# Side-chain replacements in a minibinder against a Desulfovibrio protein

The target was a carboxymuconolactone decarboxylase family protein from Desulfovibrio.

Target sequence: MSESQVELKESIGASWAQYRERMPEFAQAYDAIAAEAYAGGSIGAKHKRLMALCAAMIKGCRACILYQADNAIEQGATLDEFLETIAVATALGGTMGAAEATRLMQFLEERGMLD

Starting binder sequence: DDYYEFFKDFDEDFLKRMYKLFKELAKHFKGKNFFYYLFKGSPEAYAAQQAFAESGDEEDFYEFLYYFFKYYGFDYYDYYQ

Predicted complex (target, then binder):
Amino acid sequence: MSESQVELKESIGASWAQYRERMPEFAQAYDAIAAEAYAGGSIGAKHKRLMALCAAMIKGCRACILYQADNAIEQGATLDEFLETIAVATALGGTMGAAEATRLMQFLEERGMLD
Amino acid sequence: DDYYEFFKDFDEDFLKRMYKLFKELAKHFKGKNFFYYLFKGSPEAYAAQQAFAESGDEEDFYEFLYYFFKYYGFDYYDYYQ
Repeated sequence: MSESQVELKESIGASWAQYRERMPEFAQAYDAIAAEAYAGGSIGAKHKRLMALCAAMIKGCRACILYQADNAIEQGATLDEFLETIAVATALGGTMGAAEATRLMQFLEERGMLD
Repeated sequence: DDYYEFFKDFDEDFLKRMYKLFKELAKHFKGKNFFYYLFKGSPEAYAAQQAFAESGDEEDFYEFLYYFFKYYGFDYYDYYQ
């Protein structure tokens, strides 16, 4: 019944990996852009991922929500920080921001962060 | 009192996810003014949100969600250029 967000992320990742294998030079360039954008600087790496996560929720990009959340967890983001990011998405995006945030909440639950 | 009827065609898993989200937000913003300002233009949404935050009841949640969607619109009414 319920769609696993962890399984969804894994499925998207597998398809993305197939594309990257066929387009290695493009994949390398794509990764270089991401590395430059998300490197910690005046804004720390964790907060850059939370900024991207908020944008993903506003845009409604499911793959982006899951990948940015995963990267934010890797950077040490806490449940409280995720909830405040969601609050920004809700304040800016209204019901659509909140609705997209439910995907994030399910992912966090599956990663054991809601206990 | 017909709030459940409004959501009858909604995906059950979506509604469960919305419940969990706003339960966690209510806990996080307890004692803060976030929901007051979010719903300043809709006394019904604010009152229902506060009742849900206190009770956790599904009936209070559906009342809250109804007014939240009504006040902001859903899918089409948040949408503009």

All structures and effects on binding were a prediction model's plausible estimates, not measurements.

## Helix 2 and the residues around it

The first candidate combined p.Phe34Thr, p.Phe74Met and p.Asp78Asn. Binder Phe34 had touched target Ala87, the loop residue Phe74 had covered target Thr95, Met96 and Ala99, and Asp78 had no consistent partner. The set was computed to be unfavorable against its parent, the starting design. The binder could no longer be placed reliably, perhaps because aromatic contacts were removed.

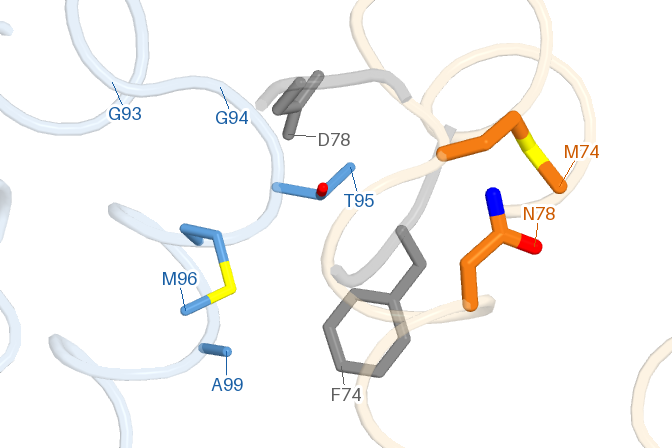
Replacements p.Phe74Met and p.Asp78Asn (old side chains gray, new ones orange) near target Thr95, Met96 and Ala99 (blue). The close-ups each come from a single predicted structure, whose polar contacts are dashed; the discussion ignores those that don't recur across predictions.

In binder helix 2, p.Phe14Val replaced a ring resting on target Ala99. The computed effect was unfavorable. No dependable binding arrangement emerged; valine may have been too short to fill the ring's space.

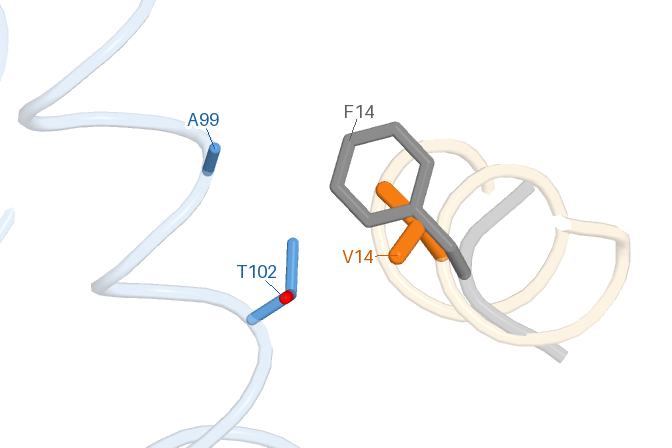
Replacement p.Phe14Val beside target Ala99 and Thr102.

The next candidate paired p.Tyr19Phe with p.Glu24Leu in the same helix. Tyr19 had no regular target contact, while Glu24 lay against target Leu83 and Met105. This pair was computed to be favorable and became the parent. Leu24 touched target Leu83, and Phe19 remained unengaged. Among other shifts, binder Arg17 lost its hydrogen bond to target Thr102 and gained a salt bridge to Glu109. Leucine probably suited the nonpolar patch better than a carboxylate, although neither replacement was tried alone.

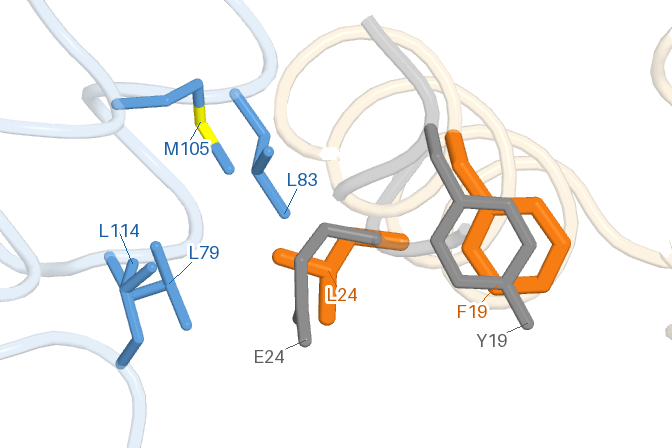
Replacements p.Glu24Leu and p.Tyr19Phe with target Leu79, Leu83, Met105 and Leu114.

Replacements p.Met18Phe and p.Phe74Asp altered a helix 2 contact with target Ala98 and Thr102 and the loop contact with target Thr95, Met96 and Ala99. Together they were computed to be unfavorable. Phe18 additionally reached target Ala99, but Asp74 disengaged, and hydrogen bonds from binder Gly73 and Tyr79 disappeared. Putting a charge against a largely nonpolar surface was a likely cause.

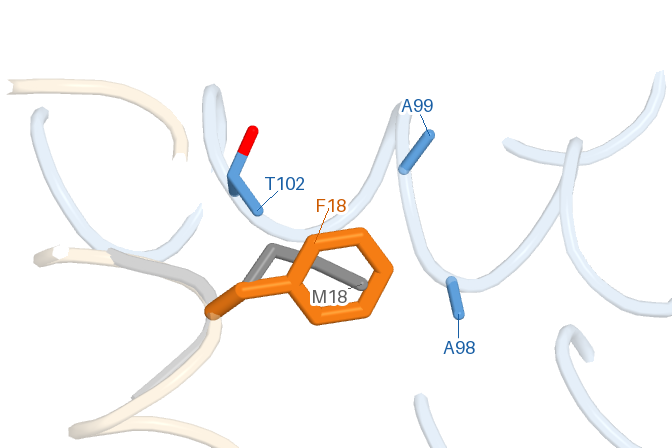
Replacement p.Met18Phe near target Ala98, Ala99 and Thr102.

## Polar edges and adjoining nonpolar patches

In binder helix 6, p.Tyr80Gln changed a residue that only grazed target Arg62. It was computed to be favorable and was carried forward. Gln80 made similarly marginal contact, so the interface offered no explanation.

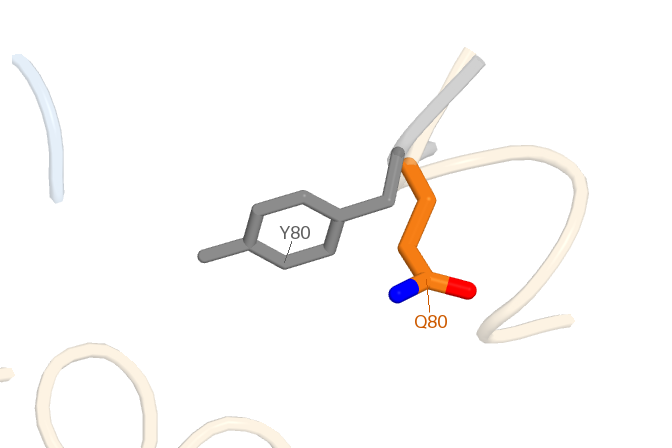
Replacement p.Tyr80Gln, with no target residue near enough to show.

Back in helix 2, p.Arg17Asn shortened a side chain lying against target Thr102 and Gln106. The computed result was favorable, and this candidate became the parent. Asn17 kept those contacts and hydrogen-bonded to Gln106, while binder Lys20 gained a salt bridge to target Glu109. The compact amide plausibly fitted this polar edge better.

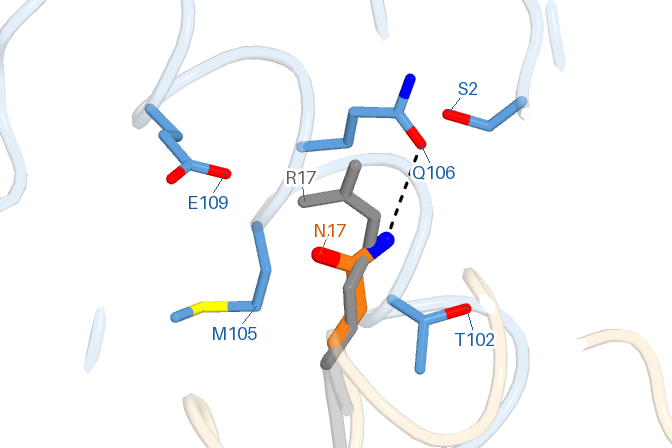
Replacement p.Arg17Asn with target Thr102, Gln106 and Glu109.

Replacements p.Asp13His and p.His28Pro sat at opposite ends of helix 2. Asp13 had hydrogen-bonded to target Ser2, and His28 to target Asp80 and Glu84. The pair was computed to be strongly unfavorable. His13 touched Ser2 without hydrogen bonding, and Pro28 lost contact with the target. The missing bonds probably mattered, and proline may also have distorted the helix.

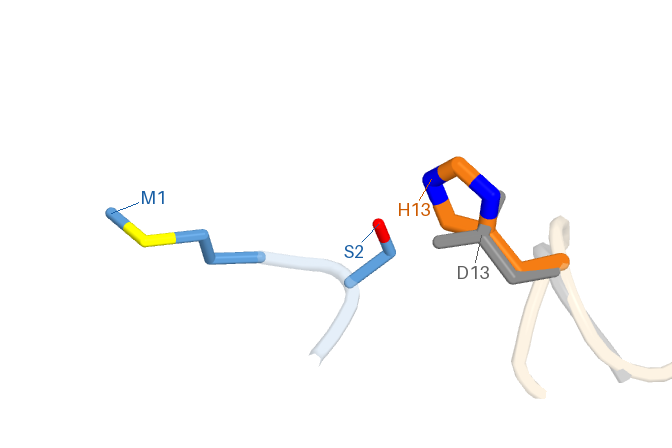
Replacement p.Asp13His beside target Met1 and Ser2.

Another candidate carried p.Asp13Ser, p.Phe34Trp and p.Tyr79Asn. In the parent, Asp13 bonded to target Ser2 and Phe34 met target Ala87, while Tyr79 lay across target Met96, Ala99 and Glu100, hydrogen-bonding to the Ala99 backbone. The computed outcome was highly unfavorable. Ser13 still bonded to Ser2, though not to its backbone, and Trp34 added target Thr90, but Asn79 came away from the surface. Losing the ring at position 79 was a plausible contributor.

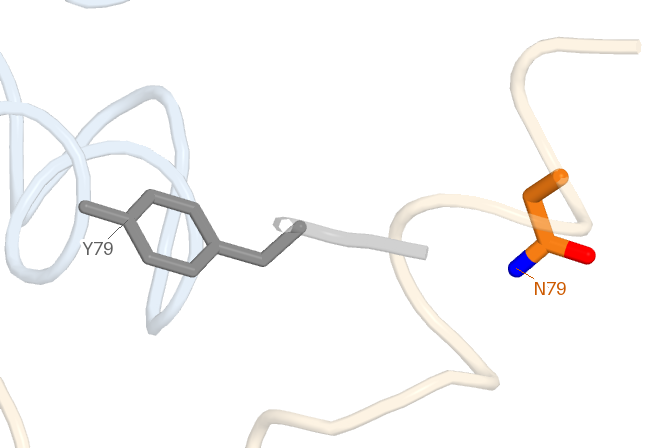
Replacement p.Tyr79Asn, with the old binder overlaid on the new pose and no target residue near enough to show.

With p.Leu24Phe and p.Phe74Trp, larger side chains replaced the leucine on target Leu83 and the ring on target Thr95, Met96 and Ala99. This was computed to be markedly unfavorable. Phe24 additionally reached target Leu79, Met105 and Leu114, but Trp74 held no lasting contact, and binder Tyr79 lost its bond to the target backbone. Tryptophan may have been too bulky, although Phe24 could have shared responsibility.

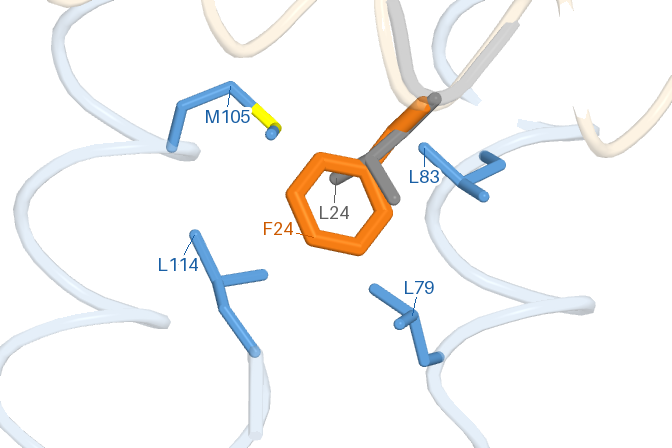
Replacement p.Leu24Phe among target Leu79, Leu83, Met105 and Leu114.

## Helix 6, its surroundings and the target's acidic patch

Helix 6 received p.Tyr77Asp, p.Tyr79Phe and p.Gln80Leu together. Of the old residues, only Tyr79 consistently engaged the target, at Met96, Ala99 and Glu100. The combination was computed to be favorable, and all three replacements were retained. Phe79 gave up the bond to Ala99 but kept those neighbors and added target Arg103. The backbones of Phe79 and Leu80 hydrogen-bonded to target Arg103 and Arg62, respectively, suggesting that the helix end had settled more closely against the target.

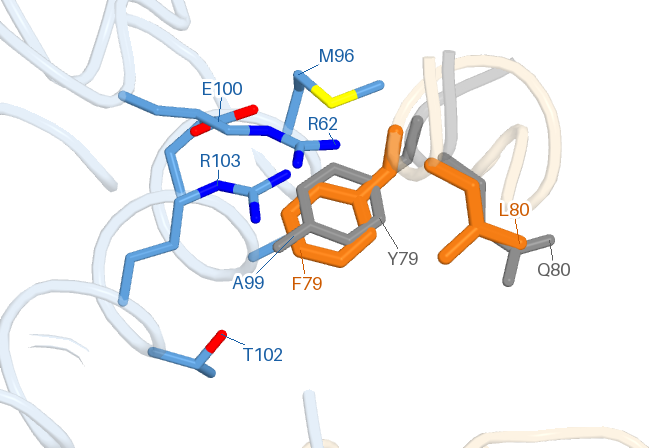
Replacements p.Tyr79Phe and p.Gln80Leu with target Arg62, Met96, Ala99, Glu100 and Arg103.

Next, p.His28Ala removed the imidazole that bonded to target Asp80 and Glu84. The change was computed to be unfavorable. Ala28 merely brushed target Leu83, and its inability to form side-chain hydrogen bonds probably explained the cost.

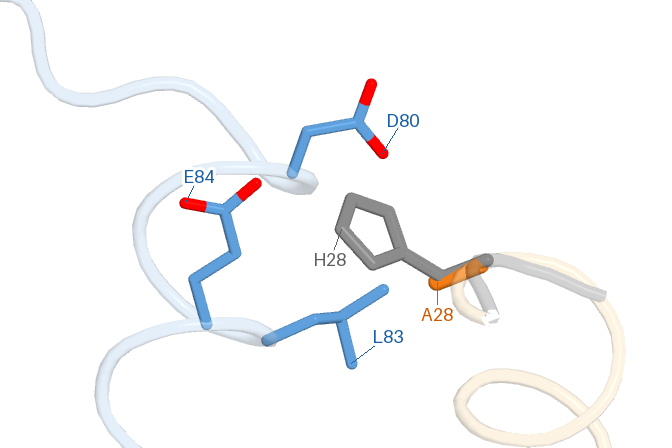
Replacement p.His28Ala near target Asp80, Leu83 and Glu84.

Replacement p.Phe79Met exchanged the ring spanning target Met96, Ala99, Glu100 and Arg103 for a flexible chain. Its computed effect was strongly unfavorable. Met79 touched only Met96, and the binder's hydrogen bonds to target Arg62, Arg103 and Gln106 vanished. A flat, rigid ring apparently helped hold the surrounding contacts in place.

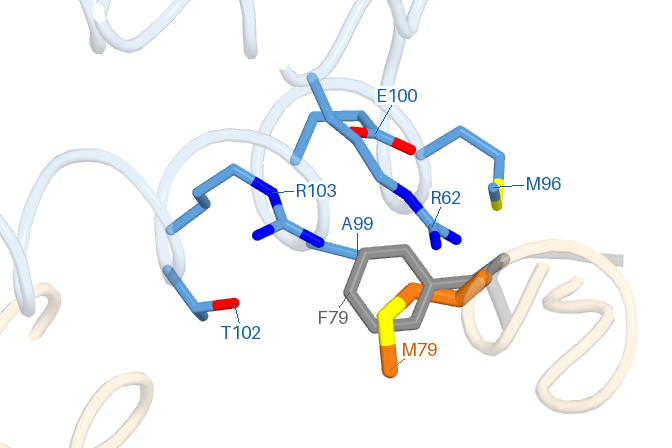
Replacement p.Phe79Met with target Arg62, Met96, Ala99, Glu100 and Arg103.

A further candidate joined p.Phe14Met, p.Met18Thr and p.Asp78Met. Binder Phe14 and Met18 had shared target Ala99 and Thr102, Met18 also met target Ala98, and Asp78 by then touched target Met96. The set was computed to be very unfavorable. Met14 kept only Thr102, which Thr18 scarcely reached. Met78 shifted to target Ala99 and Glu100, while binder Phe74 lost its contacts. The nonpolar center of the interface had probably loosened.

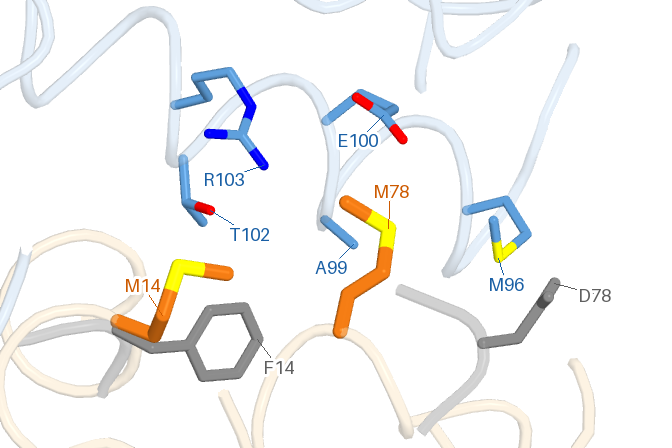
Replacements p.Asp78Met and p.Phe14Met near target Met96, Ala99, Glu100 and Thr102, with the old binder overlaid on the new pose.

With p.His28Glu, a carboxylate replaced the binder's hydrogen-bond partner for target Asp80 and Glu84. A strongly unfavorable effect was computed. Glu28 touched target Asp80 and Leu83, with its charge close to both acidic residues. Repulsion would explain why it fared worse than alanine.

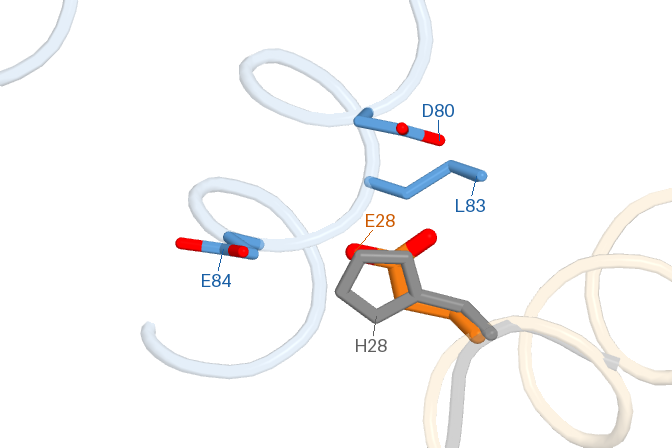
Replacement p.His28Glu near target Asp80, Leu83 and Glu84.

## Aromatic contacts around target Ala99 and Ala87

Replacements p.Phe14Tyr, p.Phe74Asp and p.Leu80Tyr came together. Phe14 had met target Ala99 and Thr102, Phe74 had covered target Thr95, Met96 and Ala99, and the Leu80 backbone had bonded to target Arg62. The candidate was computed to be highly unfavorable. Tyr14 retained only Thr102, neither Asp74 nor Tyr80 stayed engaged, and binder Gly73 lost its bond to Thr95. Aspartate again seemed poorly suited to the loop, though its effect was not isolated.

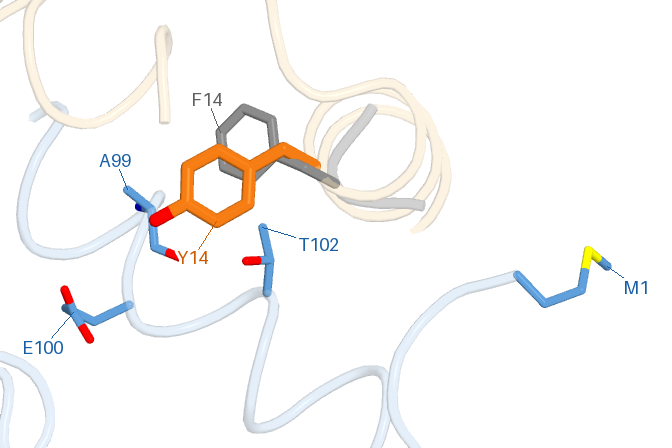
Replacement p.Phe14Tyr beside target Ala99, Glu100 and Thr102.

The pair p.Phe34Asp and p.Phe79Leu changed the helix 3 ring on target Ala87 and the helix 6 ring on target Met96, Ala99, Glu100 and Arg103. The computed result was markedly unfavorable. Asp34 had no stable partner, Leu79 reached only Met96 and Ala99, and the bonds to target Arg62 and Arg103 were lost. Reduced nonpolar coverage at either site could have been responsible.

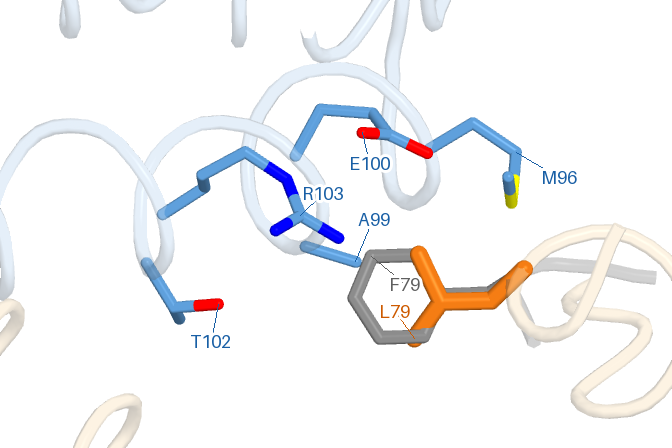
Replacement p.Phe79Leu with target Met96, Ala99, Glu100 and Arg103.

## The interface as a whole

The best design carried p.Arg17Asn, p.Tyr19Phe, p.Glu24Leu, p.Tyr77Asp, p.Tyr79Phe and p.Tyr80Leu, the last by way of glutamine. It was computed to be far more favorable than the start, with a confidently predicted interface.

Final binder sequence: DDYYEFFKDFDEDFLKNMFKLFKLLAKHFKGKNFFYYLFKGSPEAYAAQQAFAESGDEEDFYEFLYYFFKYYGFDYDDFLQ

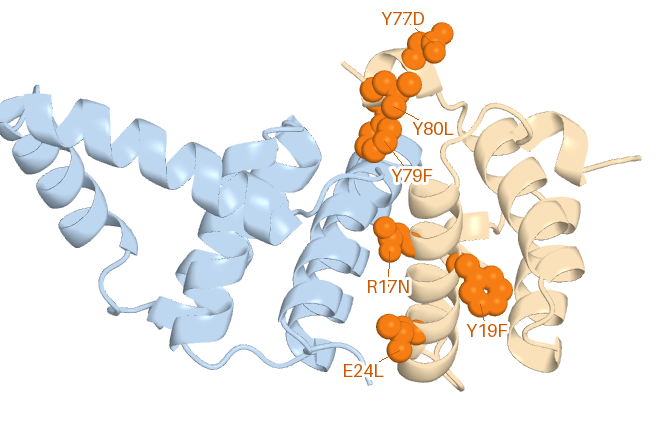
The final complex, with the target pale blue, the binder pale orange and side chains that differ from the start as orange spheres.

The predictions favored nonpolar coverage of the target helix from Thr95 to Arg103, supplied by binder Phe14, Met18, Phe74 and Phe79. Single replacements supported phenylalanine at positions 14 and 79, whereas the evidence for 18 and 74 came from combinations. So did the support for Leu24 against target Leu83 and Phe34 against target Ala87.

Around this center, the predictions favored matched polar groups: His28 facing target Asp80 and Glu84, and Asn17 facing target Gln106. The preferred design also paired Lys20 with target Glu109 and offered its helix 6 backbone to target Arg62 and Arg103. The predictions argued against negative charge or a lost hydrogen-bond donor at binder position 28, and against nonaromatic residues at 14 or 79. Every candidate that replaced Phe74 was also computed to be unfavorable, even when it gained contacts elsewhere.